Mutating a nanobody against an Aminobacter DUF427 protein

The target is a DUF427 domain-containing protein from Aminobacter: MQTGTEELKIRTFDGTVTVTFSDAVIASTTRARVVCVEGEPDVFYIPFEDIYFEMLRAMDKNVHRPDWGMAHFWSVSAVGEAADDFMWAYLAPEPAAAAVANHGAFNPESAGISAVPAEHGIHSTALPDN

The starting nanobody, numbered sequentially rather than by an antibody scheme, is: QVQLVESGGGLVQAGGSLRLSCAASRRTDRIYAMAWFRQAPGKEREFVAKIFLDDDSTTYGDSVKGRFTISRDNAEYLVYLQMDSLKPEDTAVYYCAAVTTDREGDDYTIRTYWGQGTQVTVSS

Folding the sequences together gives this model.
Amino acid sequence: MQTGTEELKIRTFDGTVTVTFSDAVIASTTRARVVCVEGEPDVFYIPFEDIYFEMLRAMDKNVHRPDWGMAHFWSVSAVGEAADDFMWAYLAPEPAAAAVANHGAFNPESAGISAVPAEHGIHSTALPDN
Amino acid sequence: QVQLVESGGGLVQAGGSLRLSCAASRRTDRIYAMAWFRQAPGKEREFVAKIFLDDDSTTYGDSVKGRFTISRDNAEYLVYLQMDSLKPEDTAVYYCAAVTTDREGDDYTIRTYWGQGTQVTVSS
Repeated sequence: MQTGTEELKIRTFDGTVTVTFSDAVIASTTRARVVCVEGEPDVFYIPFEDIYFEMLRAMDKNVHRPDWGMAHFWSVSAVGEAADDFMWAYLAPEPAAAAVANHGAFNPESAGISAVPAEHGIHSTALPDN
Repeated sequence: QVQLVESGGGLVQAGGSLRLSCAASRRTDRIYAMAWFRQAPGKEREFVAKIFLDDDSTTYGDSVKGRFTISRDNAEYLVYLQMDSLKPEDTAVYYCAAVTTDREGDDYTIRTYWGQGTQVTVSS
């Protein structure tokens, strides 16, 4: 690691975001937040109230970020399939991360993510670094 | 813009102590928190300690709880990491970080500034 500055922006996504796993709907929202880092894909954060936790199980895995605090991880299982590191979230948000507190973000390697803006195009999502 | 300078690294025997310092040189940005991270060769960067500058509350990584203490100078953006009961596993480059946030309505911009790092080596 070397000197430098890392910057991210968090804003409201105007549109609908749907998350699936093995054809099961895991989440659907019109109130997603989007985290933008230059040079990286946008990452959608979905409020917990729009996530169907029945198929999710908390993992004993945590990752600390200097800007947001501790990320917690969930696995998913549905229809005889399962994936680890499927969702992550910040449960005890530090003030800087208030915008995504109790929002889940989803691993694009295992999650089907559909983001349909009010107009033009569809944004995709990616895992945050660490 | 914030610049950070770490100092106080060095070679110490296992069981010994060392104190790191981190100074923020620019004051135009409001720093919300300052933190220490470390990185050993071939490993991912690991969280060590954080202090919130509004209320001096602190958080520690599990591997250093009870051995390391983060603190700061009352009047300055000058942060210390007291490292006691050092182990060879604590050998790493230690990086200071400072976090700033800007808010416009519901939109946030979060910036993390990193220092150059200071080497800590713990011999067995």

Every structure and binding outcome here comes from computation, and none from experiment.

The first mutant is F52M/D107N. The nanobody's F52, in CDR2, rests against target E94, and D107, in CDR3, against target R11. The prediction is essentially unchanged, so the starting design remains the running best. M52 shifts to target P95 and N107 still meets R11, suggesting that this contact does not require a charge.

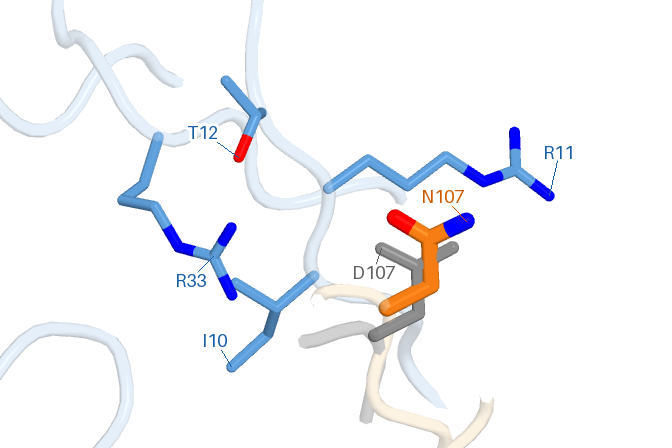
D107N beside target R11 and T12, with the old side chain gray, the new one orange and target residues blue. Each close-up shows one of several predicted models, with close polar atoms joined by dashes; some don't hold up in repeat predictions, and the text doesn't count them.

K50R/R103P/T109I alters K50 in CDR2, which hydrogen-bonds to target H64 and the P66 backbone and forms a salt bridge with E94. In CDR3, R103 has no lasting contact, while T109 lies against target E7 and hydrogen-bonds to K9. The mutant comes out far behind in the prediction. It cannot be placed reliably on the target, and any of the mutations could be responsible.

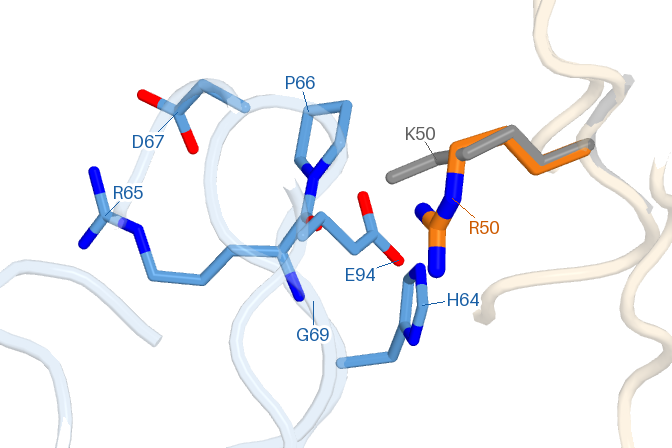
K50R overlaid on the earlier pose, near target H64, P66 and E94.

V99L/T112R changes CDR3, where V99 touches target P66 and D67, and T112 touches P66 while pairing its backbone with target E6. The modelled interaction gets stronger, and this becomes the running best. R112 keeps the backbone bond and adds salt bridges to E6 and D67, L99 only grazes D67, and the binder's I110 gains contact with target I10. A long cation spanning these acids is the likeliest benefit, although neither mutation is tested alone.

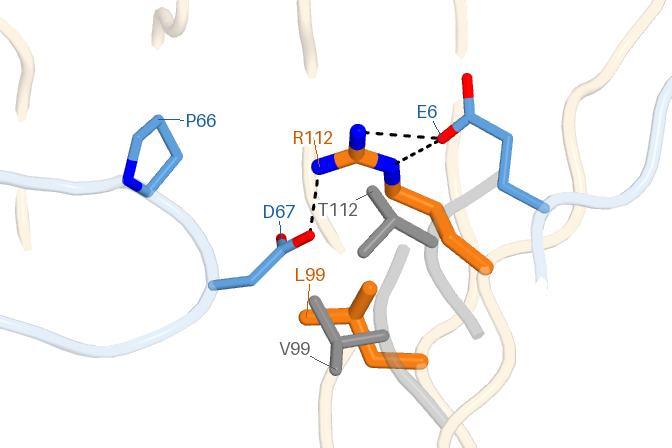
V99L/T112R with target E6, P66 and D67.

On that background comes K50T/D106E/R111K. K50 holds target P66 and E94; in CDR3, the D106 backbone bonds to target R33, and R111 lies over target T5 and pairs with E7. The calculation strongly disfavors this mutant. E106 adds a hydrogen bond to target T12, but T50 hardly reaches P66, and neither T50 nor K111 makes a salt bridge. Those lost charge pairs probably outweigh the gain.

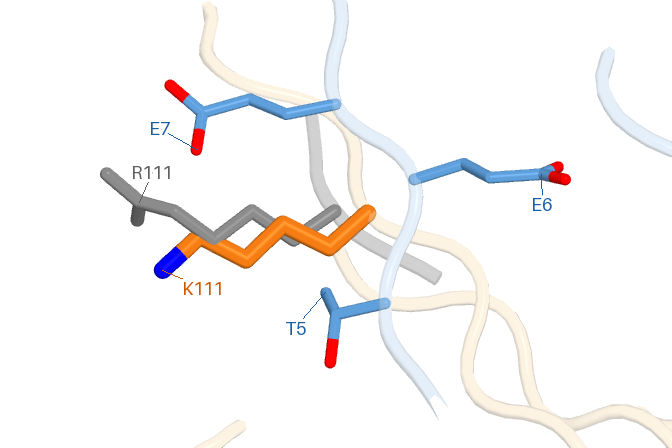
R111K with target T5, E6 and E7.

D106W/T109R replaces the residues that hydrogen-bond to target R33 and K9, respectively. It is a much poorer predicted binder, with no dependable placement. Tryptophan's bulk or an arginine beside the positive K9 might be at fault, but there are no contacts to check.

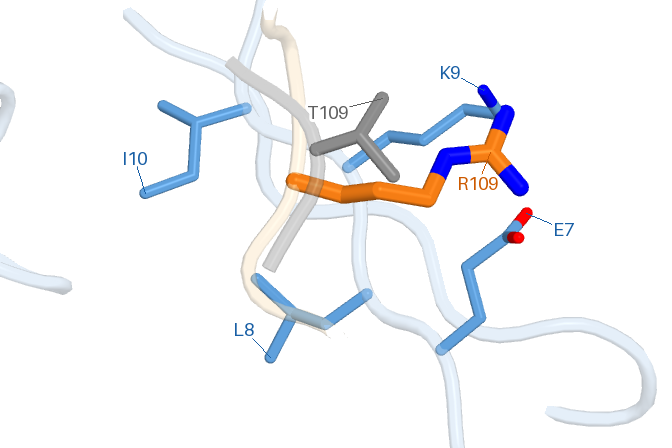
T109R overlaid on the earlier pose, near target E7 and K9.

E104D/R111Y shortens a CDR3 acid with no regular partner and replaces the arginine paired with target E7. The modelled interaction gets far weaker, and the binding geometry is uncertain. Tyrosine cannot supply the charge for that salt bridge, which is a plausible cause.

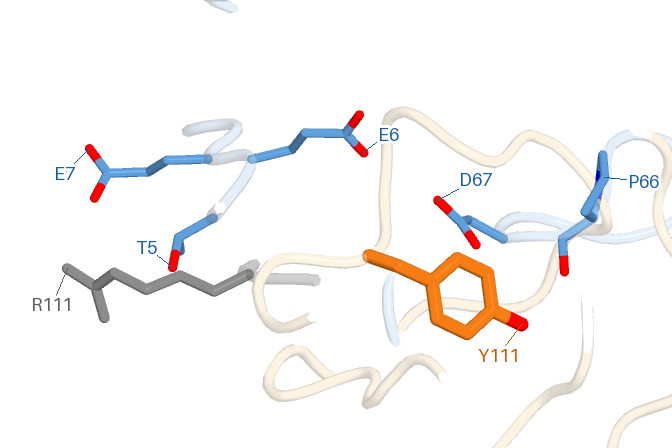
R111Y overlaid on the earlier pose, near target T5 and E7.

I110D/R112S changes residues whose backbones pair with the target strand at L8 and E6. The I110 side chain also nestles against target L8, I10 and A96, while R112 bridges E6 and D67. This mutant falls far behind in the prediction and yields no trustworthy complex. Putting a charge in a hydrophobic patch and removing the salt bridges could both be costly.

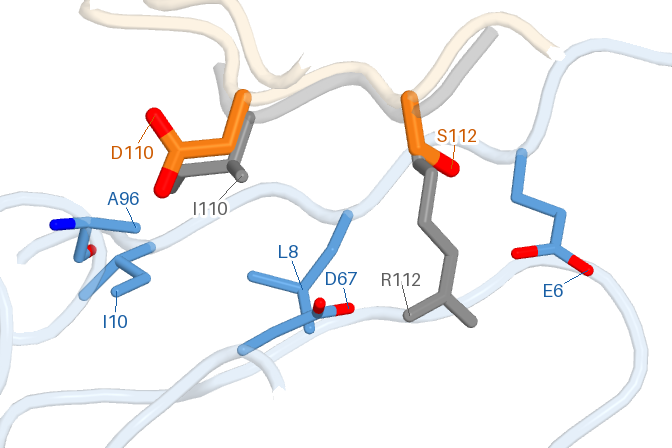
I110D/R112S overlaid on the earlier pose, among target E6, L8, I10, D67 and A96.

Y32L/R112Y replaces the CDR1 tyrosine lying on target P95 and A96, along with the arginine between E6 and D67. The result is a poorer predicted binder. L32 makes no persistent contact, while Y112 keeps the backbone pairing and hydrogen-bonds to D67. A neutral hydroxyl may be an inadequate substitute for arginine's charge, though the lost CDR1 packing could also matter.

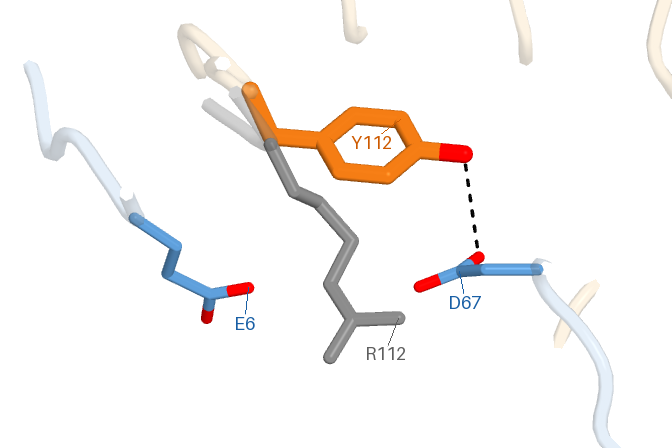
R112Y with target E6 and D67.

In Y32H/K50F/Y113K, the outgoing Y32 touches target P95 and A96, K50 holds P66 and E94, and Y113 in CDR3 leans on target T5. The calculation heavily disfavors the combination. H32 loses its contacts, K113 merely brushes target G4 and T5, and F50 sits against P66 and D67 without a salt bridge. A nonpolar ring probably suits these acidic loops poorly, and the thinner packing may add to the cost.

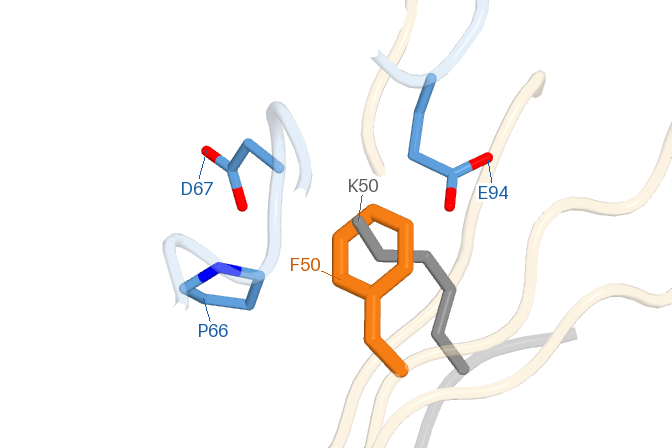
K50F with target P66, D67 and E94.

Y32V/T109H shrinks the residue on target P95 and A96 and enlarges the one against E7 and K9. The modelled interaction gets much weaker. V32 scarcely reaches P95, and H109 touches K9 without hydrogen-bonding to it. Valine may be too short, and histidine poorly shaped to replace threonine's hydroxyl.

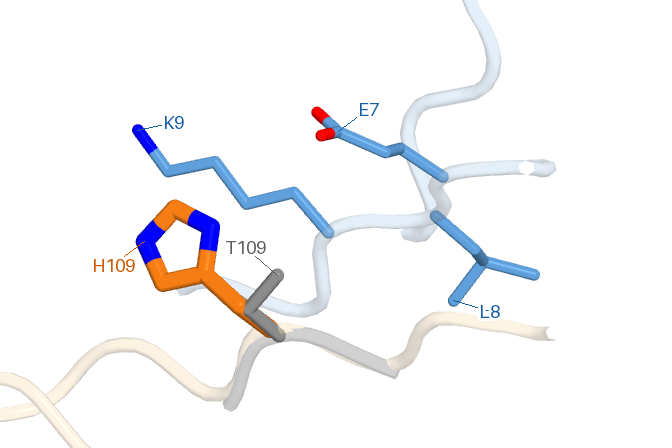
T109H with target E7, L8 and K9.

L99H/R111N exchanges the leucine grazing target D67 and the arginine paired with E7. It comes out far behind in the prediction, with no convincing arrangement on the target. Losing the E7 salt bridge would again fit, but the histidine may contribute.

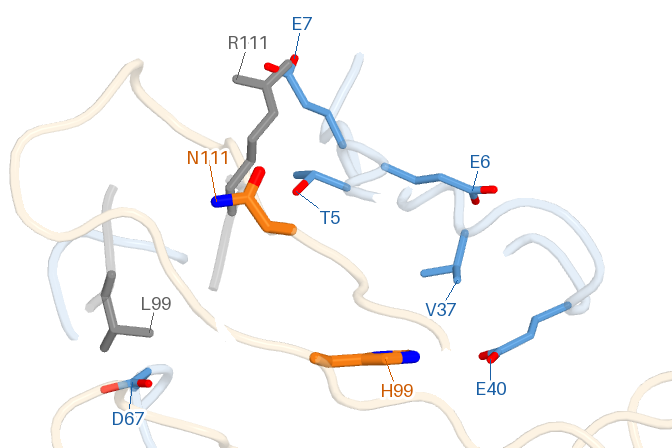
L99H/R111N with target T5, E7 and D67.

Y32F/D107N removes a hydroxyl from the ring on target P95 and A96 and a charge from the residue against R11. The calculation disfavors it. Both new residues keep those contacts, so local packing does not explain the result. Elsewhere, the binder's T109 loses its hydrogen bond to target K9, although K50 gains a salt bridge to target D67.

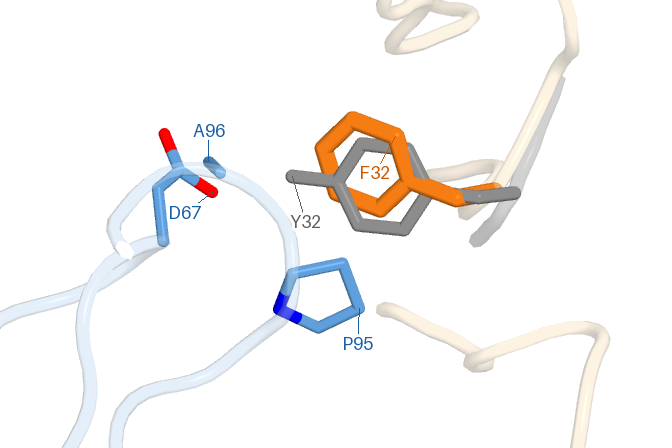
Y32F with target D67, P95 and A96.

L99H/R111Y returns to the leucine near target D67 and the arginine over T5 and E7. This is a far poorer predicted binder, whose position remains unresolved. The feature shared with the other mutants at 111 is the loss of arginine, which suggests that both its reach and its charge matter.

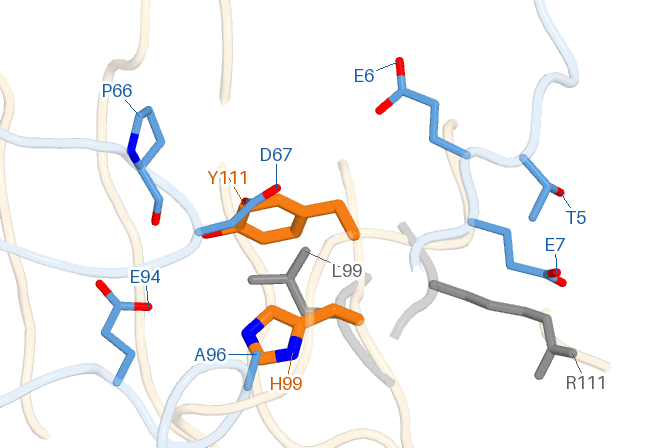
L99H/R111Y overlaid on the earlier pose, near target T5, E7 and D67.

Y32L/L53W changes the tyrosine on target P95 and A96 and a CDR2 leucine with no stable contact. It comes out ahead in the prediction, and both mutations join V99L/T112R in the running best. Here L32 does lie against P95 and A96, so that nonpolar patch apparently needs no aromatic ring. W53 finds no consistent partner. The binder's K50 gains a salt bridge to target D67 while losing its bond to P66, and D107 gains a hydrogen bond to the target T12 backbone. The benefit may come from this resettling, which cannot be assigned to either mutation.

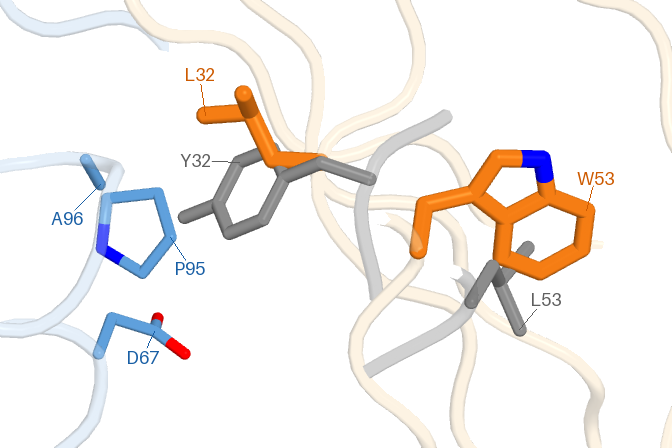
Y32L/L53W with target D67, P95 and A96.

T109Y/I110K alters the threonine bonded to target K9 and the isoleucine against L8 and A96. The modelled interaction weakens sharply, and no reliable complex emerges. As with aspartate earlier, a charge at 110 is probably unwelcome among nonpolar neighbours, and tyrosine may be too large at 109.

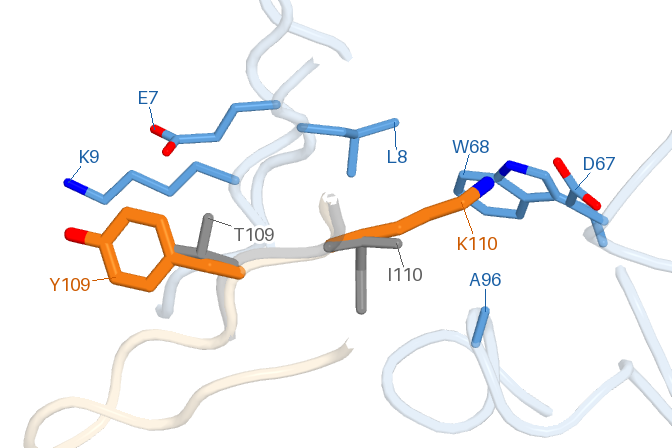
T109Y/I110K with target E7, L8, K9 and A96.

D106H/I110H/R112Y replaces the aspartate whose backbone meets target R33, the isoleucine on L8 and A96, and the arginine bridging E6 and D67. The mutant is strongly disfavored by the calculation. Its placement is too uncertain to read contacts from, but it plausibly sacrifices both hydrophobic packing and charge pairing.

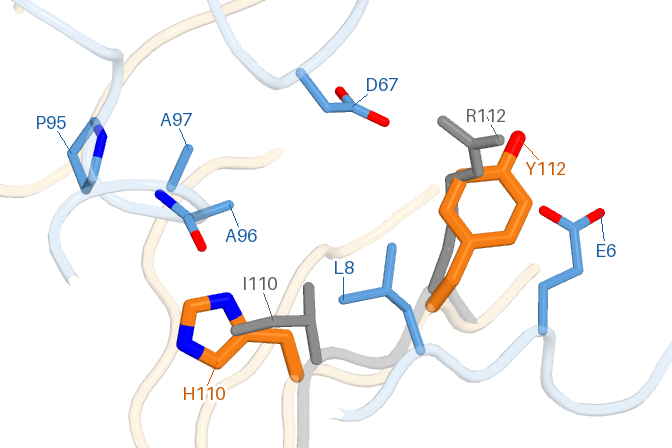
I110H/R112Y overlaid on the earlier pose, near target E6, L8, D67 and A96.

F52L/D56G/S57I lies entirely in CDR2, where F52 touches target E94 and P95, while D56 and S57 have no sustained contact. It is a better predicted binder and becomes the running best. L52 retains only P95, and neither G56 nor I57 engages the target steadily. The contacts do not explain the gain, though a change in the loop's flexibility or shape is possible.

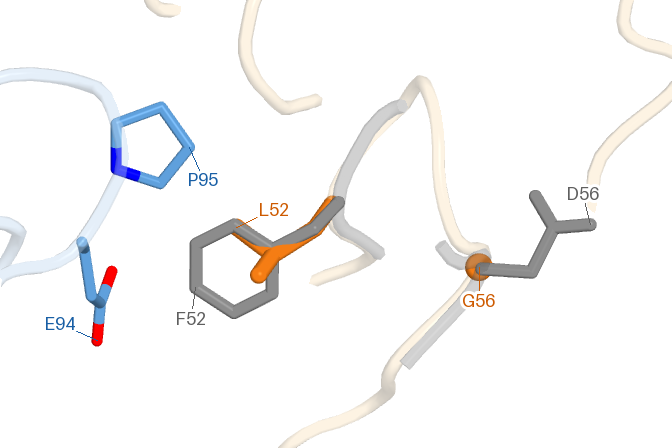
F52L/D56G with target E94 and P95.

The best design overall carries Y32L/F52L/L53W/D56G/S57I/V99L/T112R and is a far better predicted binder than the start, with a confidently modelled interface: QVQLVESGGGLVQAGGSLRLSCAASRRTDRILAMAWFRQAPGKEREFVAKILWDDGITTYGDSVKGRFTISRDNAEYLVYLQMDSLKPEDTAVYYCAALTTDREGDDYTIRRYWGQGTQVTVSS

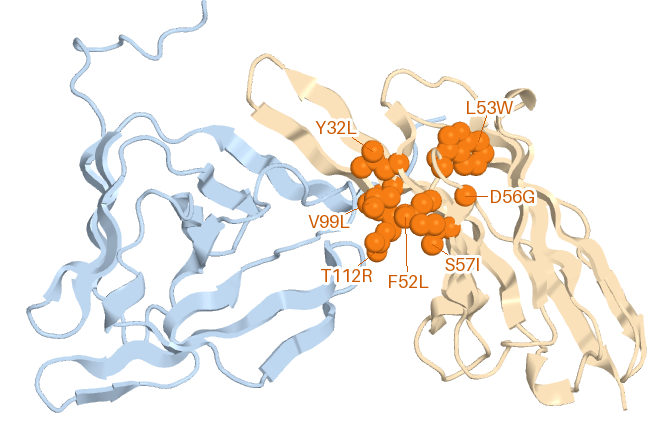
The final complex, with the target pale blue, the binder pale orange and side chains that differ from the start as orange spheres.

For this target, the predictions favor a CDR3 that runs alongside the target's strand, with the backbones of binder residues 108, 110 and 112 bonded to target I10, L8 and E6. Along that stretch they favor a small hydroxyl side chain at 109 for target K9, a hydrophobic isoleucine at 110 for L8 and A96, and arginines at 111 and 112 for E7 and D67. Outside CDR3, they favor lysine at 50 between target D67 and E94, and accommodate leucines at 32 and 52 against the target loop around P95.

The changes to avoid, by the same calculations, are charged or polar residues at 110, bulkier ones at 109, valine or histidine at 32, and replacement of the binder's K50, R111 or R112. Because every mutant combines mutations, these preferences are inferred from recurring patterns rather than established one position at a time.